# Side-chain chemistry at a minibinder interface with a DUF3806 protein

A surface that mixes carboxylates with hydrocarbon poses a double problem: a binder must cover the nonpolar groups without leaving the charges deprived of both water and a partner. The target, a DUF3806 domain-containing protein from Rheinheimera sp., presents such a site, built mainly from helices. All structures and binding effects described here are computed, and none is measured.

Target sequence: MMINTTELQQLMLDSASEAVQYAAEQHQQHLDFSKESVPLLDTMLVKLHLQHKREAISKEHLFTLSHLFGAYLGQIFQQKVGGQWQQLQLGDDNPVICLCHNGKEFPFASVCYNKIVNDVALSVDAYLTQALNNATQ

Starting minibinder, 72 residues: MRARRVNRRELREIARRLLRVFRGYFDILLKMFEKAIKSGADDSLAKIILRLLERMEERMERAIERVRRELA

Predicted structure:
Amino acid sequence: MMINTTELQQLMLDSASEAVQYAAEQHQQHLDFSKESVPLLDTMLVKLHLQHKREAISKEHLFTLSHLFGAYLGQIFQQKVGGQWQQLQLGDDNPVICLCHNGKEFPFASVCYNKIVNDVALSVDAYLTQALNNATQ
Amino acid sequence: MRARRVNRRELREIARRLLRVFRGYFDILLKMFEKAIKSGADDSLAKIILRLLERMEERMERAIERVRRELA
């Protein structure tokens, strides 16, 4: 029964809209929810990685940006192939919000976090492309 | 005047699902604030979280109004 799932989708769109505002205000980048905009996000994440290396960004800031950019990527994915944001209880107390499509979970926020903190060579554009290709089978 | 065929069990389940969704999202926003308070909050981060809280409140009020009308 899919009654009232629209509220979570709307809340995640609100988070994605904050990513657009952050990109405009803090990076002078215009994000328009197109697939073609995602290389701009890759560039911003590289800048954030370099900033974090010079002077550590707080974990709270990284968590917030990862959530916002994950919501942004998920909105693009959802527009192209569908899927639903769901709350998943994975082990302990903190539920995780994840985009789910055809039984698969797409951790867009974690991918953004990983790029900033662990692996600058990771491309979120390439990840999204692979996720979209996997969803269209 | 008003359809009364809505099952009360169905309405209670709808209300519970709405509360779960909003609580889950609020818990994420609260984590952002809790960690920010302990480490000295960035003003721009706080503004983002406050705007998200504001929008969540608006959506919750609308959702509750829909449920309330179905219960009457």

Binder helix 1 runs from target E7 and L11 toward target F63, T64 and E60, while helix 2 sets arginines against target D14 and E18. Below, target residues are always labelled as such, and all others belong to the binder. Each variant is made from the template, the best design so far, which is initially the starting sequence.

## The acidic residues and their neighbours

The S39->D, S44->A, R59->Y variant is predicted to be a weaker binder than its template. R59 originally forms a salt bridge with target D14, hydrogen-bonds to target Q10 and rests against target L11, whereas the serines only graze the surface. The variant cannot be placed reliably, but losing a positive charge and adding a negative one near target E60 are both plausible costs.

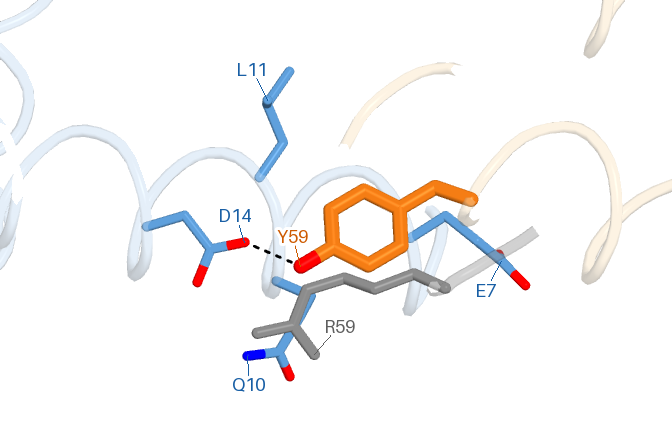
R59->Y beside target E7, Q10, L11 and D14, with the old side chain gray, the new one orange and target residues blue. Dashes in these pictures mark polar contacts in a single prediction; only those that persist from model to model count as bonds in the text.

The R17->W, K35->H, D42->L variant shows poorer predicted binding. Of the original residues, only K35 makes substantial contact, lying against target E60. A shorter, mostly neutral histidine may suit that carboxylate less well, although no dependable model of the complex supports the inference.

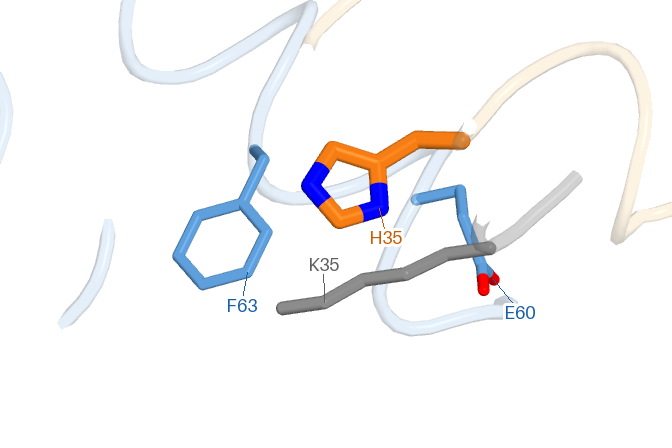
K35->H beside target E60 and F63.

For R17->Y, S44->Y and L52->R, predicted affinity is probably compromised. L52 lies against target D14 and E18, while the other positions are peripheral. Arginine might seem a natural partner for these acids, but the variant's placement is uncertain and the contacts leave the result unexplained.

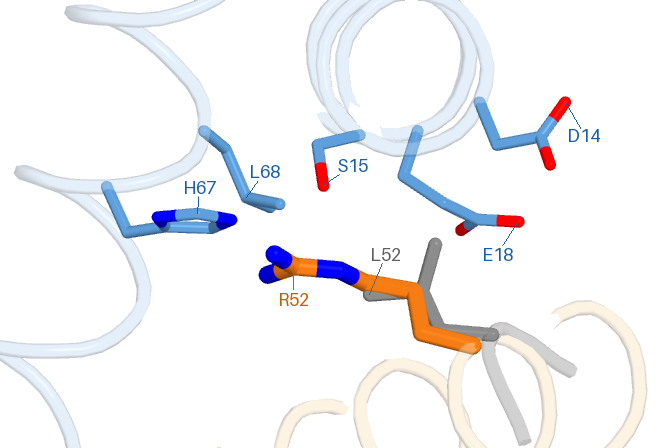
L52->R laid onto the template's pose, near target D14, S15, E18 and L68.

Built from the same template, the Y25->E, D42->N, M56->L variant is the weaker binder in prediction. Y25 hydrogen-bonds to target S15 and the backbone of target L11, a residue that both Y25 and M56 help cover. The new contacts are unresolved, but glutamate would plausibly be uncomfortable beside a leucine on an already acidic helix.

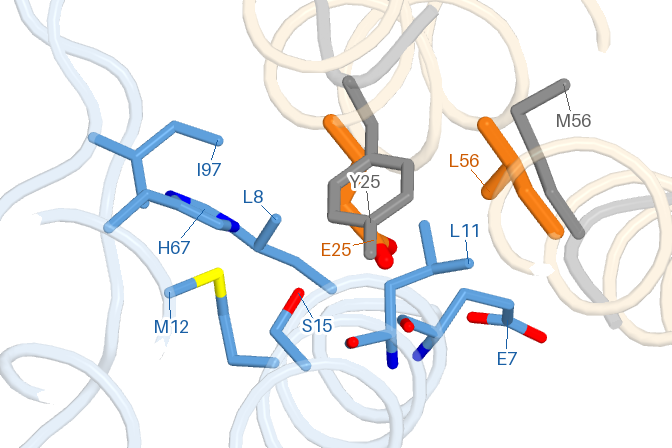
Y25->E and M56->L laid onto the template's pose, near target E7, L11 and S15.

The I14->N, L18->R, R51->K variant shows poorer computed binding, with no trustworthy geometry. In the template, L18 meets target E7, R51 pairs with target E18, and I14 has no persistent target contact. Lysine preserves the charge, so the cost may lie in its shorter reach or in making two nonpolar helix positions polar.

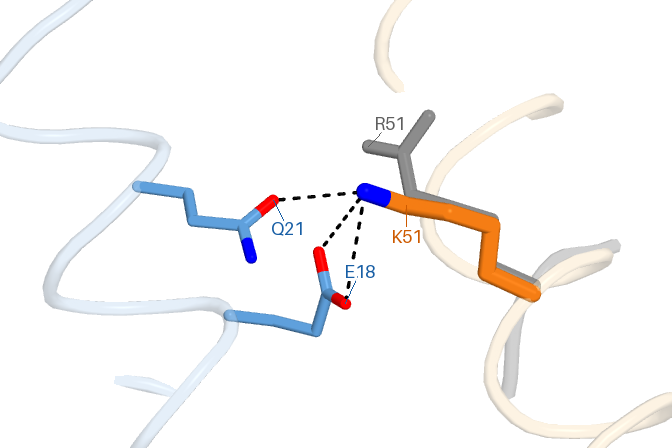
R51->K beside target E18 and Q21.

With R20->Q, F22->H and R55->T, expected affinity is compromised. The template has a backbone hydrogen bond from R20 to target Q87, F22 against target E7 and L11, and a salt bridge from R55 to target E18. How the variant sits is unclear, but threonine cannot replace that ion pair and is less suited to a helix.

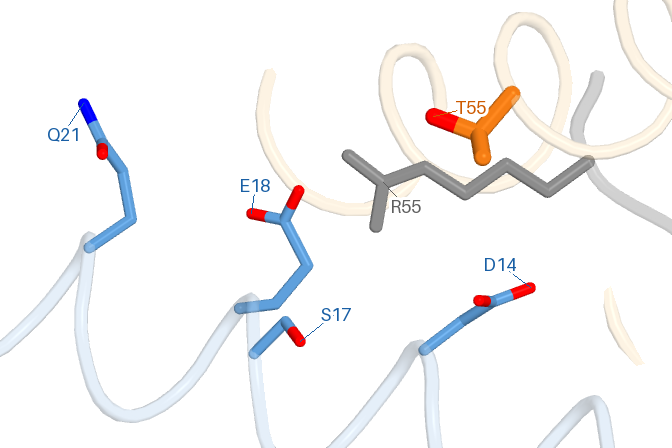
R55->T beside target D14, S17, E18 and Q21.

## Helix 1 and the connecting loop

The G24->E, A36->L, D42->P variant, still built from the starting design, is predicted to be the stronger binder. Where A36 scarcely reaches target E60, leucine lies against target E60 and T64. P42 settles onto target H61, which aspartate only brushes, and position 24 remains marginal. Added nonpolar contact and a stiffer loop may explain the gain, though no mutation is tested alone.

The binder also shifts: Y25 gains contact with target E7 and L8, and V21 with target N4, while L45 leaves target T64 and R55 loses its salt bridge to target E18. All three mutations pass into the template.

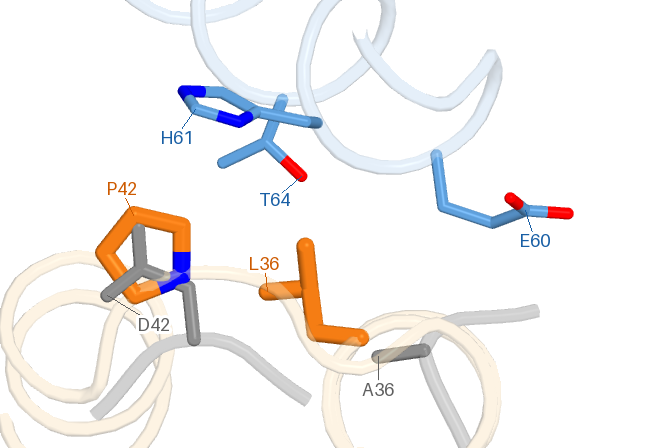
A36->L and D42->P beside target E60, H61 and T64.

The I28->F, L30->W, S44->E variant shows essentially unchanged predicted binding. In the shifted template I28 only skims target Q87, whereas phenylalanine reaches target F63, H67 and I97. E44 meets target Q26 and L45 regains target T64, while position 30 stays out of the interface. Additional contact evidently need not bring a net benefit, and these mutations are not retained.

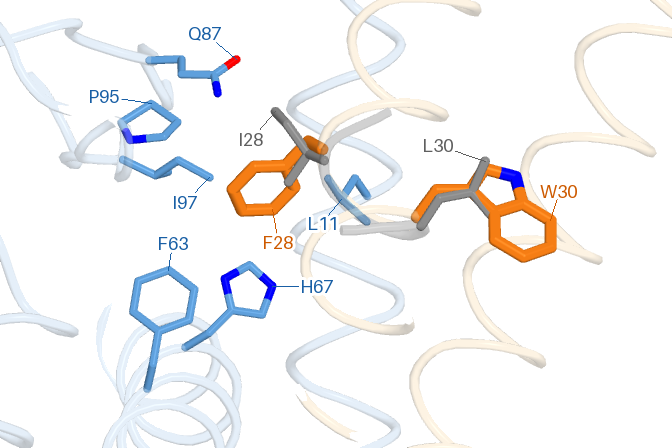
I28->F and L30->W, with target F63, H67, Q87 and I97.

For V21->G, F22->A and Y25->V, predicted affinity is greatly improved. All three side chains shrink, and positions 21 and 22 nearly withdraw from target E7. V25 contacts target E7 and L11, where tyrosine contacts target E7 and L8. Elsewhere, I28 gains target L11 and Q87, and M56 gains target E7. Removing bulk may let the neighbouring helical surface seat more closely. The three mutations are carried forward together.

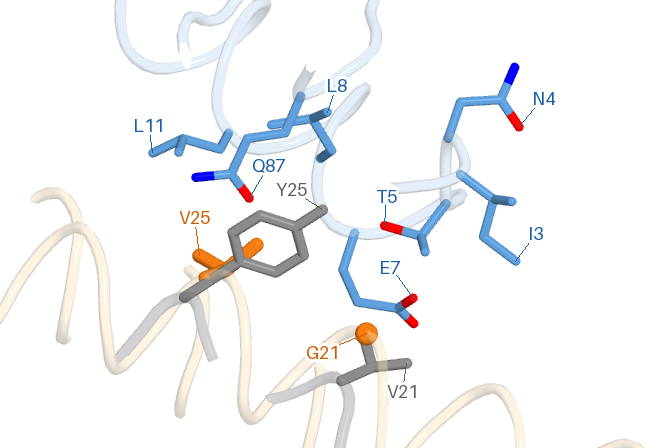
Y25->V and V21->G beside target N4, T5, E7, L8 and L11.

## The surface facing the target's N-terminal region

Made from this new template, the S39->L, L52->H, M56->Y variant is expected to be a far weaker binder. In the template, S39 rests on target E60, L52 spans target L11, D14 and E18, and M56 meets target E7. No reliable arrangement emerges for the variant. Rigid, partly polar rings may fit poorly where leucine and methionine adapt to the target helix.

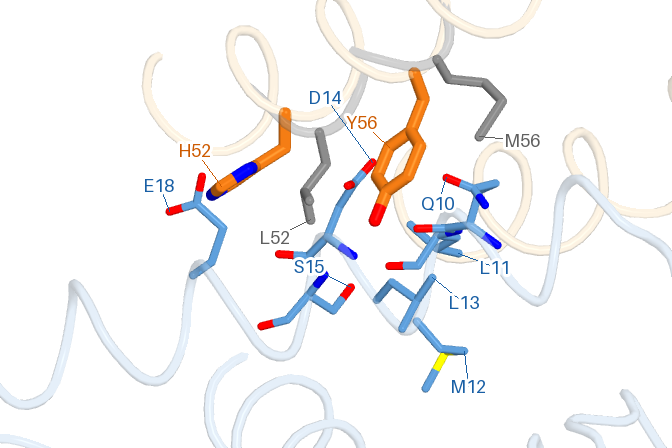
L52->H and M56->Y laid onto the template's pose, near target Q10, L11, D14 and E18.

The A3->R, V6->L, I28->F variant shows poorer modelled binding. Positions 3 and 6 make no lasting target contact before or after. F28 keeps target L11 and exchanges target Q87 for target I3, H67 and I97, while R59 trades its hydrogen bond to target Q10 for a salt bridge with target E7. The larger ring may disturb the fit elsewhere, though the loop mutations could also contribute.

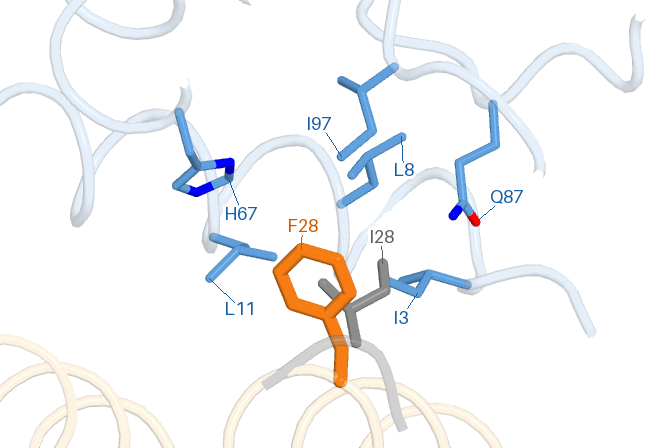
I28->F among target I3, L11, H67, Q87 and I97.

With V6->L, G21->A and S44->E, computed affinity is compromised. A21 presses on target T5 and E7, which glycine barely reaches; E44 grazes target Q26, and L6 stays clear. Although L45 gains target Y22, I28 loses target L11, M56 loses target E7, and R59 loses its hydrogen bond to target Q10. This suggests that even a methyl group at position 21 can act as a spacer.

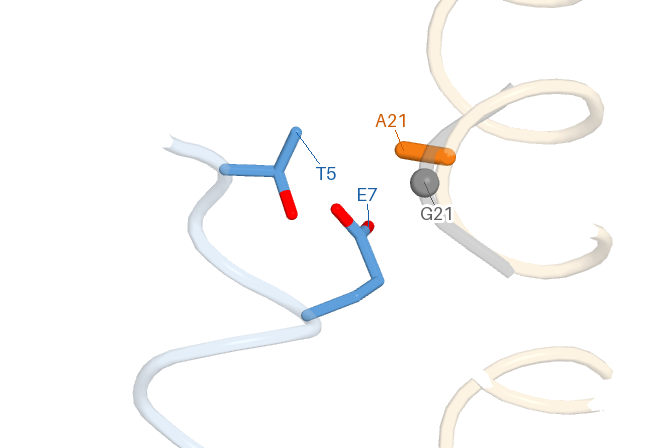
G21->A beside target T5 and E7.

## The patch around target H61 and T64

The A22->L, L45->S, M56->Y variant is predicted to bind far more weakly than the template. L22 restores contact with target E7, but Y56 loses it. S45 hydrogen-bonds to target H61 while giving up leucine's contact with target L65. L36 also separates from target T64, and L52 from target L11. The new hydrogen bond apparently cannot repay the lost nonpolar packing.

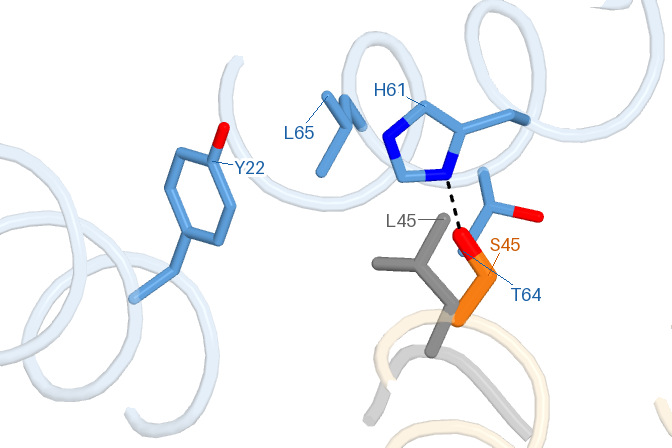
L45->S beside target Y22, H61, T64 and L65.

The E24->Y, S39->Y, R51->Y variant shows much poorer predicted binding. The salt bridge from R51 to target E18 gives way to tyrosine lying against target E18 and T64. Position 39 moves from target E60 to target M2, and position 24 loses its faint contacts. The binder adopts a different pose, suggesting that the added bulk or lost charge disfavors the original one.

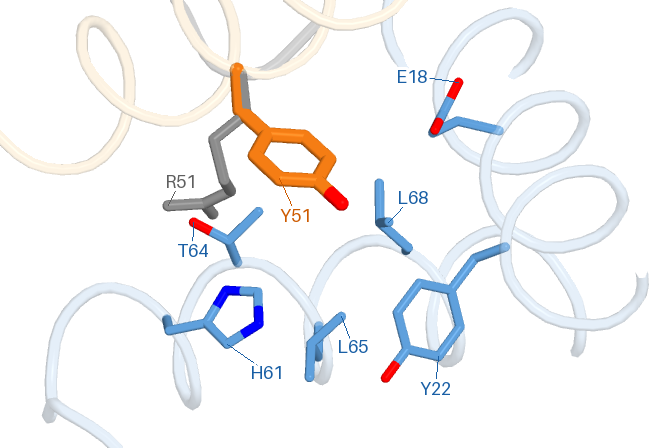
R51->Y with the old binder laid onto the new pose, near target E18, Y22, T64 and L68.

For R17->Y, V25->A and M32->Q, predicted affinity is severely compromised. M32 lies across target F63, T64 and H67, whereas glutamine hydrogen-bonds to target T64 and the backbone of target E60. A25 reaches target I3 but not target L11, and Y17 remains peripheral. I28 loses target L11 and Q87, and L36 loses target T64. New contacts, including those of L45 and I48 with target Y22, seem insufficient to offset thinner coverage of both nonpolar patches.

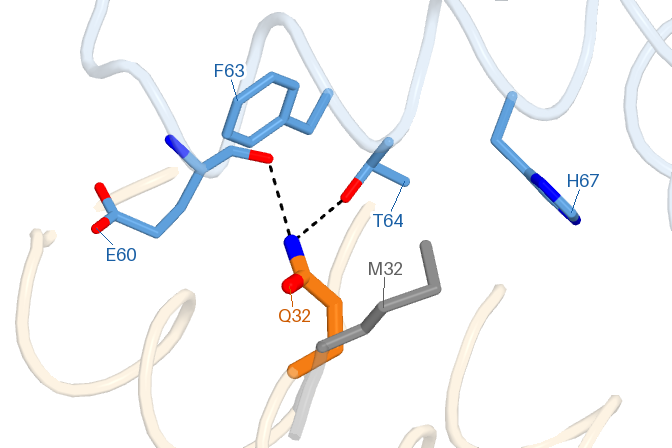
M32->Q beside target E60, F63, T64 and H67.

Built from the unchanged template, the M32->F, L45->Q, R55->K variant is computed to be much the weaker binder. K55 preserves arginine's contacts, including the salt bridge to target E18. F32, however, keeps only target H67, Q45 merely brushes the target H61 and L65 surface that leucine covers, and L36 loses target T64. The contacts thus point toward positions 32 and 45 without distinguishing between them.

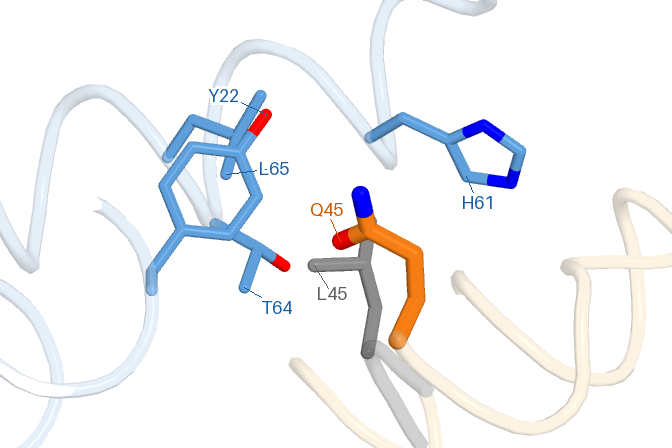
L45->Q beside target Y22, H61, T64 and L65.

The S39->Y, L45->Q, I49->V variant shows far poorer expected binding and cannot be positioned with confidence. I49 is only marginally in contact with target T64 to begin with. Likelier causes are a polar amide replacing the leucine on target H61 and L65, or a large ring replacing the serine beside target E60.

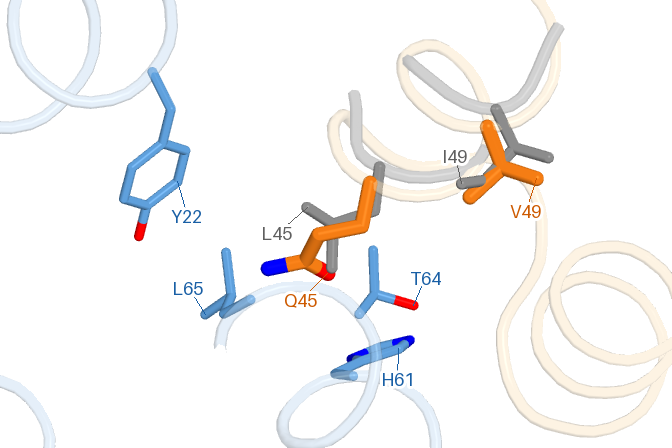
L45->Q and I49->V beside target Y22, H61, T64 and L65.

With I28->Y, L36->Q and P42->Y, modelled affinity is heavily compromised. The template uses I28 against target L11 and Q87, L36 against target E60 and T64, and P42 against target H61. The variant's contacts cannot be assigned, but added polarity along the helix and the loss of proline's constraint on the loop could both contribute.

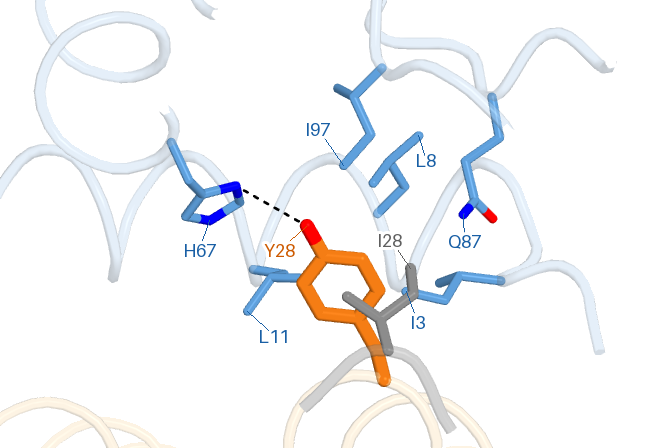
I28->Y among target L8, L11, H67, Q87 and I97.

## The interface as a whole

The best design combines G24->E, A36->L and D42->P with V21->G, F22->A and Y25->V. It is predicted to bind far better than the starting design, and its interface is modelled with confidence.

Final sequence: MRARRVNRRELREIARRLLRGAREVFDILLKMFEKLIKSGAPDSLAKIILRLLERMEERMERAIERVRRELA

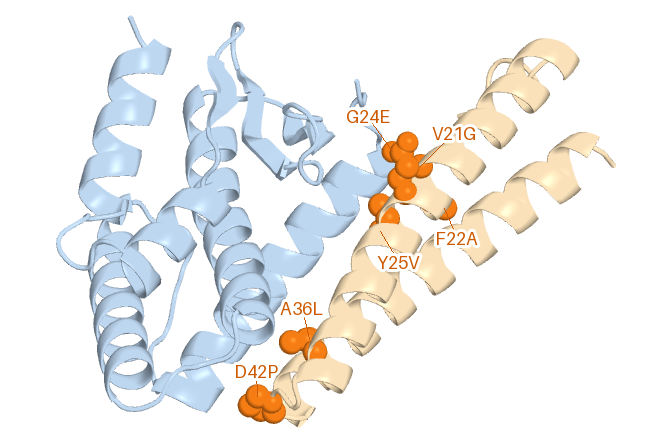
The final complex, with the target pale blue, the binder pale orange and side chains that differ from the start as orange spheres.

The predictions favor a contact surface of moderately sized, nonaromatic hydrophobic residues. V25, I28, L29 and L52 gather around target L11. M32 covers target F63, T64 and H67, L36 adjoins it on target E60 and T64, and P42, L45 and I48 continue the surface across target H61, L65 and L68. Beside this surface, they favor long, positively charged side chains: R51 and R55 pair with target E18, R59 engages target D14 and Q10, and K35 lies against target E60.

Small residues are favored where helix 1 passes target T5 and E7, with glycine at 21 and alanine at 22, and serine is best retained at 39. Because the mutations come in groups, these individual preferences remain inferences. With that limit, the predictions argue against polar replacements at 32, 36, 45 and 52, against aromatic rings at 28, 32, 39 and 56, and against removing the positive charges that face the target's acidic helix. They do not favor an added contact or hydrogen bond that comes at the expense of the surrounding nonpolar fit.